# Editing a minibinder against a Thermoproteaceae peroxiredoxin

The target is a thioredoxin-dependent peroxiredoxin from Thermoproteaceae, an enzyme that reduces peroxides.

Target sequence: MVREGELAPDFEAVAHDGSRVRLSDLRGKWVVLYFFPKAFTPGCTREARSFSAEWGEFRKMGVEVMGVSRDDPATLARFAEAEGAGFKFISDQDGSVAKAYGVLGMLGMADRVTFVIDPEGKVAGVVKGFSVRPDQHPEAALRVVTQRARQQ

The starting design is a 67-residue minibinder: DEEEIFKFSKFKSEDEYKLKVAEYFYNLGIKKGMSFDEIEKELLNLLGEDEKEYIEKFMKQKKKEAQ

Modelled complex:
Amino acid sequence: MVREGELAPDFEAVAHDGSRVRLSDLRGKWVVLYFFPKAFTPGCTREARSFSAEWGEFRKMGVEVMGVSRDDPATLARFAEAEGAGFKFISDQDGSVAKAYGVLGMLGMADRVTFVIDPEGKVAGVVKGFSVRPDQHPEAALRVVTQRARQQ
Amino acid sequence: DEEEIFKFSKFKSEDEYKLKVAEYFYNLGIKKGMSFDEIEKELLNLLGEDEKEYIEKFMKQKKKEAQ
């Protein structure tokens, strides 16, 4: 698994809205990149709903939020609409992004892990699903951004 | 297909929906030859840490049914 202090692996993938996203194009911004197992499952639904509820705070701070799963773009588009998400979902159908981050699980789904990536593309924090409830990931990520921004 | 199954099941109770999800991925783990402990770990990841007691009860029942 990618660790704090390492360069976050770059990727280019299709988002739920059909746009293409490349992580390296987001240099200069804080990025909250959260991996989740499967759209429309109970834990993932609570997590997406919580990120949607906090979206205004992330936007005020200029933080890019993206959710990543192996679901196809059409499924993620329906999920974004259902949960009121204003941020992008990344469709990692082949699992290559999850594999690059070391979060591809035994059932072929991404582990629930949130990476906080600084404006230089380095991992500033990692929120692990086994120690943090799904609905607490947004607050934990926001805390990392706030603390690290003060140190710069 | 599997996404459509979960979506079309949304008018069921939350408990019934959670059970359907847990059963689906439990059976997938069995089909893949995973141990009960491996399946339990994946269900914890899927449902979240706050569902630990539910998953432990679910797995106990599945182990009993497998005898």

The target's site includes two largely nonpolar patches, one formed by P37, F40, T41 and P42, the other by M106, L107 and M109. It also takes in the G129 to R133 loop and the basic residues K38, R46 and R78. All structures and outcomes here are computed, not measured. Edits always refer to binder residues.

## Trial 1: Y17W+E49N

Y17, in helix 2, lies against target F40 and P42 and hydrogen-bonds to the F40 backbone, while loop residue E49 touches target F130. What Y17W+E49N does is boost predicted binding greatly, making this the running best.

W17 keeps the tyrosine's contacts and adds target T41 and T45. N49 hydrogen-bonds to the target backbone at G129, F130 and V132. Both the broader ring and the amide, a donor where glutamate only accepts, plausibly help.

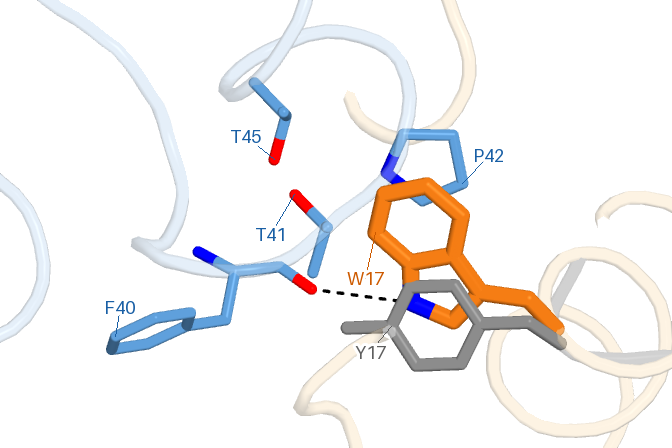
Y17W beside target F40, T41, P42 and T45, with the old side chain gray, the new one orange and target residues blue. These views use one predicted model apiece and draw its polar contacts as dashes; a bond that most other predictions lack is treated as absent in the text.

## Trial 2: K18E+L44A+G48E

K18 rests on target P42, L44 grazes target F130, and loop residue G48 skims target G43, R46, R112 and P134. If these edits are made, binding is likely to be much poorer.

The model cannot place this variant reliably, so its contacts are unknown. One possibility is that position 48 lacks room for a side chain.

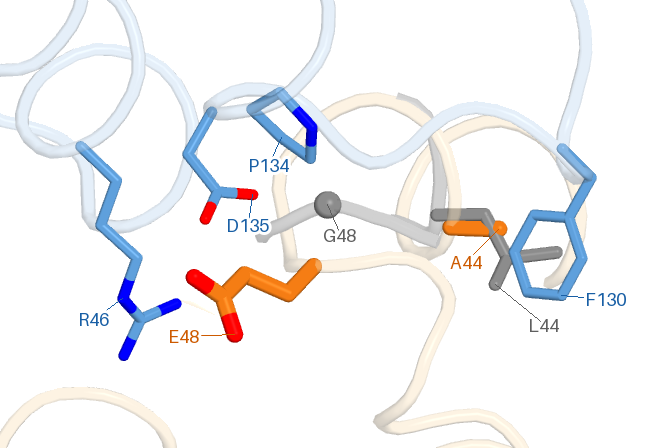
G48E and L44A near target R46, F130, P134 and D135.

## Trial 3: L46F+E51D

L46, in helix 3, sits against target P37 and M109, and E51 brushes target R46. The binder carrying L46F+E51D is predicted to underperform the running best by a wide margin.

F46 additionally reaches target K38, D51 has no lasting contact, and binder W17 loses target F40 and T45. The bulkier ring may disturb the neighboring packing.

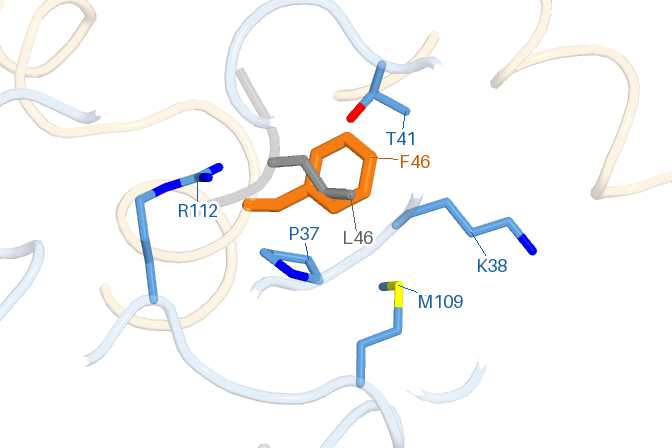
L46F among target P37, K38, T41, M109 and R112.

## Trial 4: M34L

Loop residue M34 leans on target M106 and L107. In the M34L variant, predicted recognition of the target improves, and the edit is carried forward.

L34 has the same partners, while binder K41 gains target F130 and binder K32 leaves target L107. Leucine, being less flexible, may cover this nonpolar patch at a lower entropic cost.

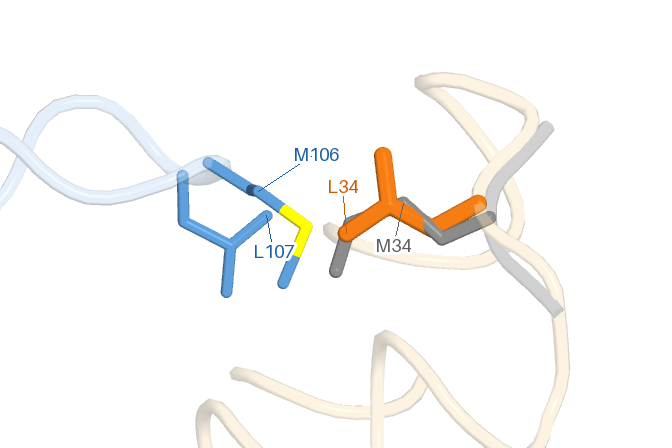
M34L beside target M106 and L107.

## Trial 5: K10N+E40K

Two edits are made to the binder, K10N in a loop and E40K in helix 3, where neither old residue steadily touches the target. The predicted outcome is essentially no change, and neither is kept. The new side chains also stay clear of the target, which probably explains it.

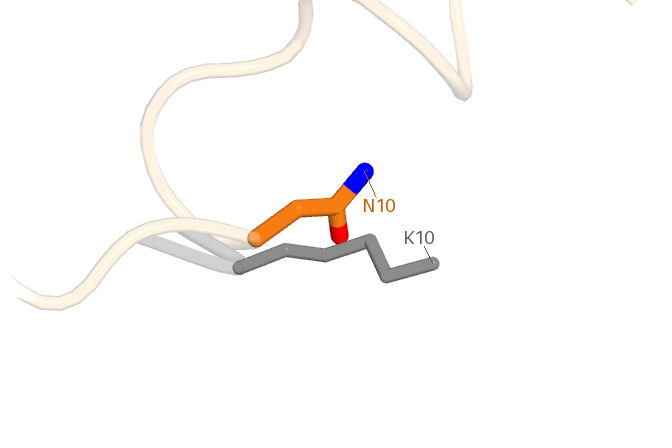
K10N, with no target residue close enough to draw.

## Trial 6: W17Y+E42Y

W17 covers target F40, T41, P42 and T45. E42, in helix 3, touches target M106 and L107 and hydrogen-bonds to the M106 backbone, close to the like-charged target D111. Applied to the running best, W17Y+E42Y strongly disfavors modelled binding.

Y17 bonds to the target F40 backbone but packs only against P42. Y42 adds target M109 but forfeits the hydrogen bond. Either loss could outweigh the relief of charge repulsion.

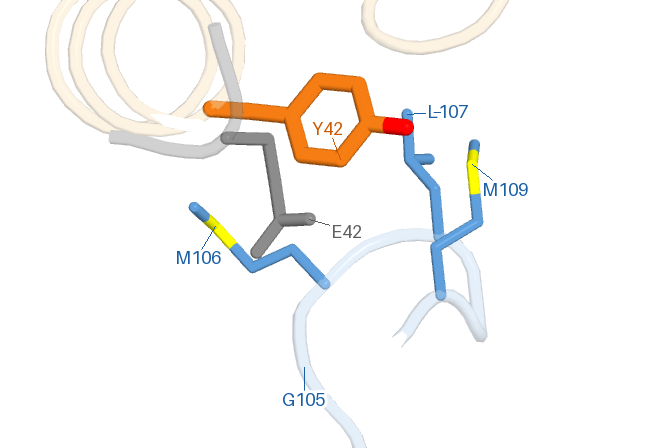
E42Y beside target G105, M106, L107 and M109.

## Trial 7: K32I+L46F

K32, in helix 2, grazes target L107, and L46 nestles against target P37, T41 and M109. What this pair does is reduce predicted binding.

I32 remains peripheral, F46 lacks the target T41 contact, and binder W17 again loses target T45. Both L46F variants thus suggest a space better shaped for leucine, though neither isolates the edit.

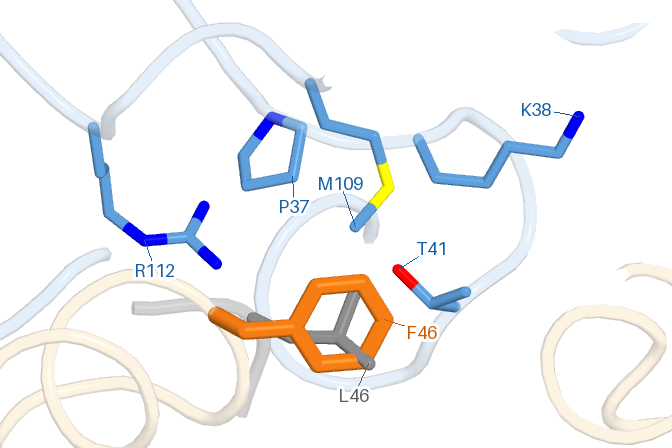
L46F with target P37, K38, T41, M109 and R112.

## Trial 8: K10N+E14D+Q61E

E14, in helix 2, forms a salt bridge with target R46, while K10 and Q61 have no steady partners. With these edits, binding is likely to be poorer.

D14 loses the bridge, presumably because aspartate is too short. Binder N49 also shifts its hydrogen bond from the target's R133 backbone to that of V132.

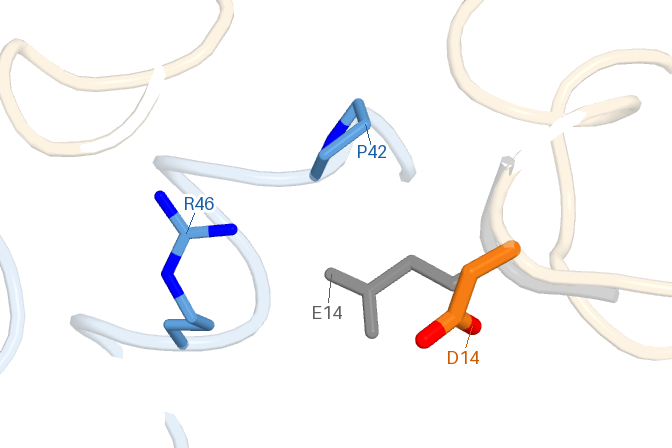
E14D near target P42 and R46.

## Trial 9: K10N

K10 has no lasting contact with the target. The binder carrying K10N alone roughly matches the running best in predicted binding, and is set aside. N10 finds no partner either, and the result points to E14D or Q61E as the cause of the previous decline.

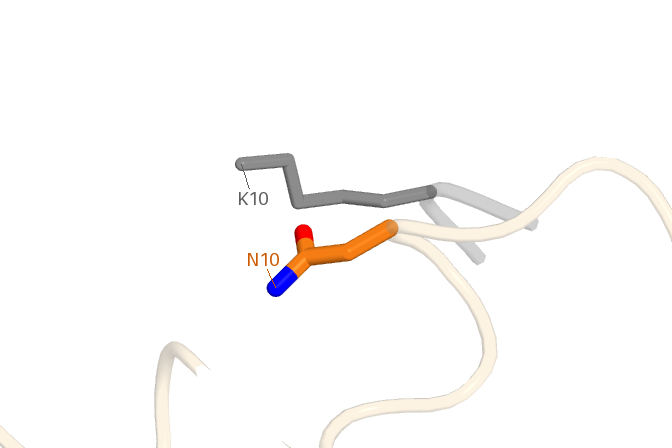
K10N, with no target residue within drawing range.

## Trial 10: F25V+L28Y+E38G

In helix 2, F25 covers target L107 and M109, and L28 brushes L107. E38, in helix 3, touches target M106. In this variant, predicted recognition is poorer than in the running best.

Y28 reaches target M106 and L107, but V25 touches only M106 and G38 loses contact. The added tyrosine apparently cannot make up for the side-chain surface removed.

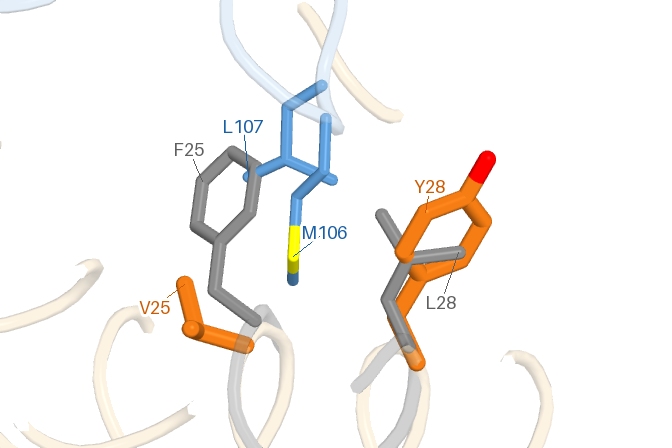
F25V and L28Y near target M106 and L107, with the old binder laid onto the new pose.

## Trial 11: W17L+L28V+D50W

W17 spans the patch around target P42, and L28 skims target L107. Loop residue D50 forms a salt bridge with target R46 and touches R133, near the target's acidic D135. The predicted outcome of changing all three is a steep decline.

L17 retains only target P42, and V28 stays marginal. W50 lies on target R46, R133 and P134 but cannot form a salt bridge. Reduced coverage and lost charge pairing may both contribute.

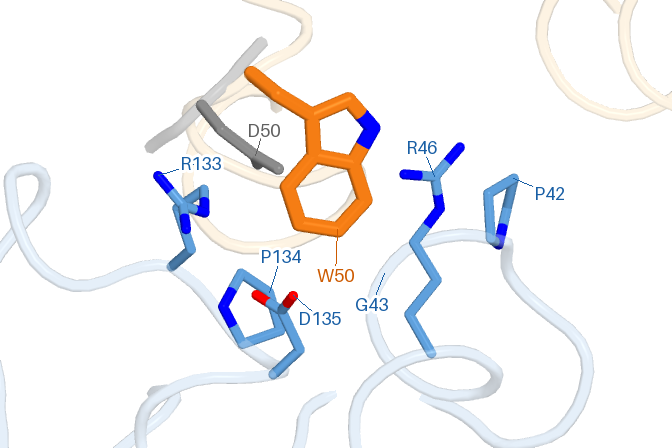
D50W with target P42, G43, R46, R133, P134 and D135.

## Trial 12: W17S+G29M+L34I

W17 lies across target F40, T41, P42 and T45, G29 just reaches target L107, and L34 contacts target M106 and L107. Applied together, these edits heavily disfavor computed binding.

M29 settles on target L107, but I34 loses it, and S17 hardly reaches target P42. Removing the large ring is a likely cause.

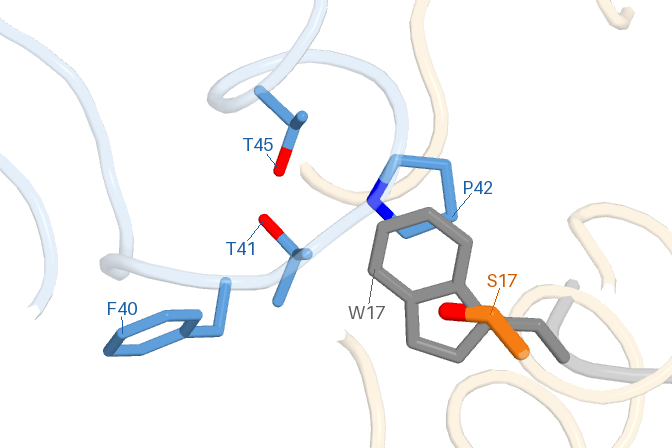
W17S beside target F40, T41, P42 and T45.

## Trial 13: K7P+L44I

Loop residue K7 has no steady partner, and L44, in helix 3, grazes target F130. What K7P+L44I does is leave predicted binding about as it was, so the running best stands.

I44 sits more firmly on target F130 and P7 brushes target F40. Lost contacts from binder E2 and F6 to target K38 may offset this.

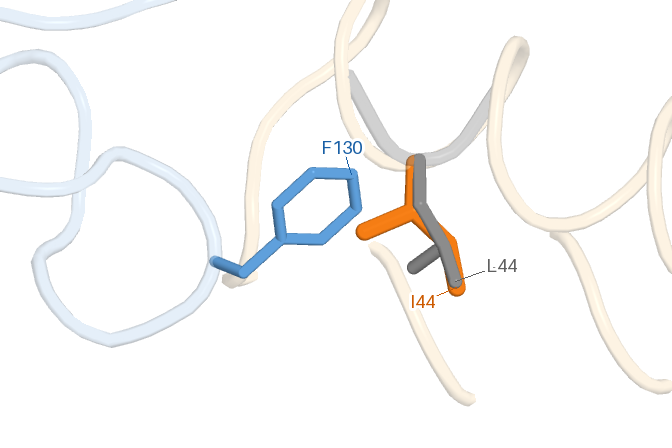
L44I beside target F130.

## Trial 14: K7P

K7 makes no lasting target contact. If K7P is made alone, binding is likely to be comparable, and the edit is not kept. P7 meets target F40 while binder F6 leaves target K38, perhaps an even trade.

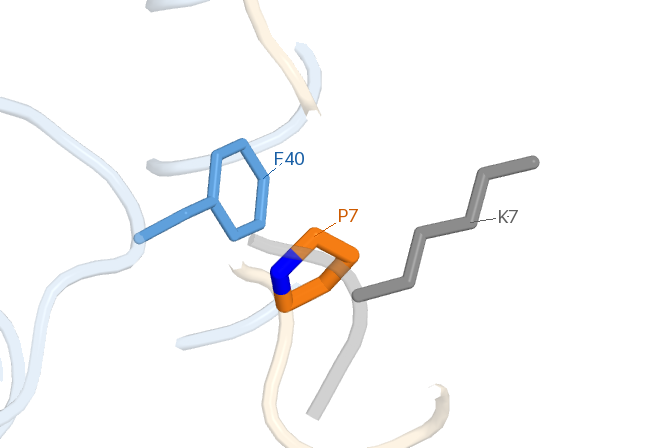
K7P beside target F40.

## Trial 15: I5T+F8R+L44I

I5, in helix 1, and loop residue F8 lack steady target contacts, while L44 lightly touches target F130. The binder carrying these edits is predicted to outperform the running best, and replaces it.

I44 packs against target F130, and T5 and R8 remain off the interface. Binder E2 and E3 gain packing with target K38 and R78 respectively, while binder F6 loses target K38 and T41. L44I brought no gain alongside K7P, so the contacts do not establish which edit helps.

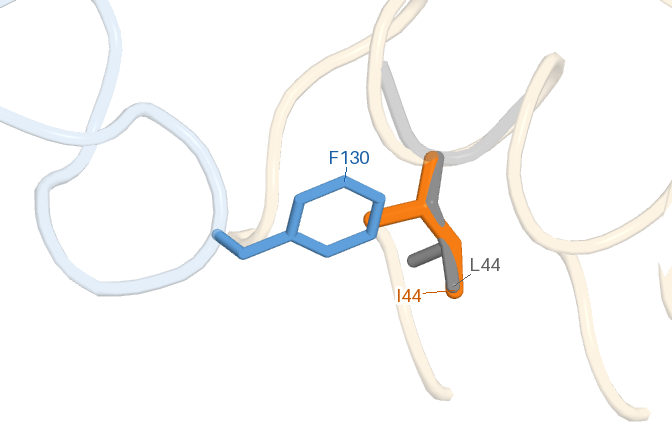
L44I next to target F130.

## Trial 16: F25Y

F25 rests on target L107 and M109. In the F25Y variant, modelled recognition is poorer.

Y25 keeps both partners, but binder N49 and D50 lose their hydrogen bond and salt bridge to target R133. The added hydroxyl may suit this nonpolar patch poorly and shift the pose.

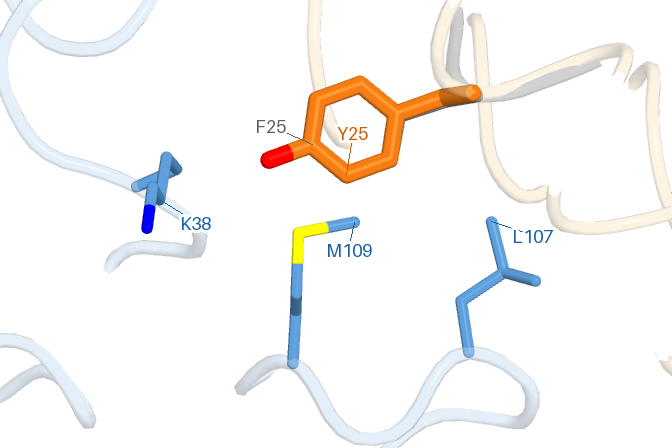
F25Y near target K38, L107 and M109.

## Trial 17: W17S+L47A

W17 now contacts target T41, P42 and T45, and L47, in helix 3, also presses on P42. The expected outcome of W17S+L47A is a large decline in binding.

S17 only grazes target P42, and A47 keeps just its backbone hydrogen bond to target R46. Shortening both side chains probably leaves the proline poorly covered.

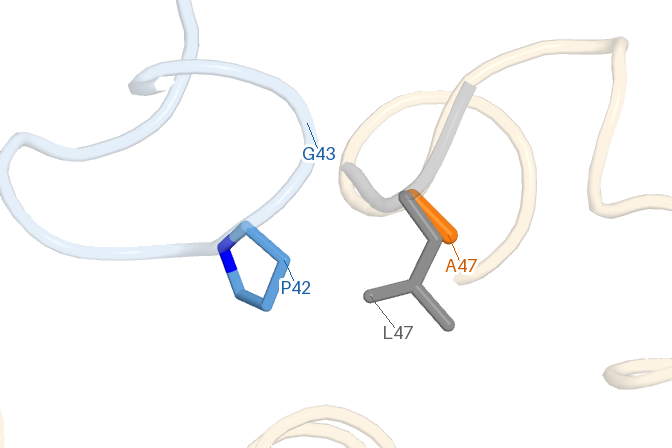
L47A beside target P42 and G43.

## The final design: I5T+F8R+Y17W+M34L+L44I+E49N

The overall best comes from trial 15. Its interface is confidently modelled, and it is predicted to bind far better than the starting design.

Final sequence: DEEETFKRSKFKSEDEWKLKVAEYFYNLGIKKGLSFDEIEKELINLLGNDEKEYIEKFMKQKKKEAQ

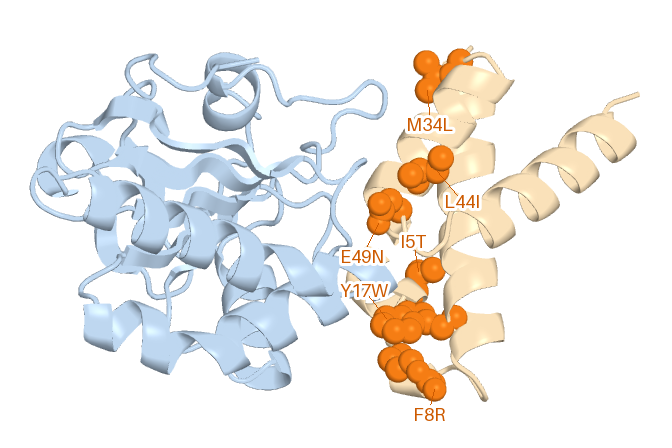
The final complex, with the target pale blue, the binder pale orange and side chains that differ from the start as orange spheres.

## What the predictions favor

Around target T41 and P42, the predictions favor tryptophan at binder position 17, supported by aliphatic V21, L46 and L47. Over target M106, L107 and M109, they favor nonpolar binder residues F25, L28 and L34. Only the preferences for F25 over tyrosine and L34 over methionine rest on single edits.

Polar binder residues complete the modelled interface. E42, N45 and N49 hydrogen-bond to the target backbone, while acidic E2, E3 and D50 pair with the target's basic K38, R78, R46 and R133.

The predictions argue against smaller residues at position 17, phenylalanine at 46, and valine or tyrosine at 25. More tentatively, they discourage shortening E14 or L47 and replacing E42, G48 or D50. The loop edits K7P and K10N make little predicted difference.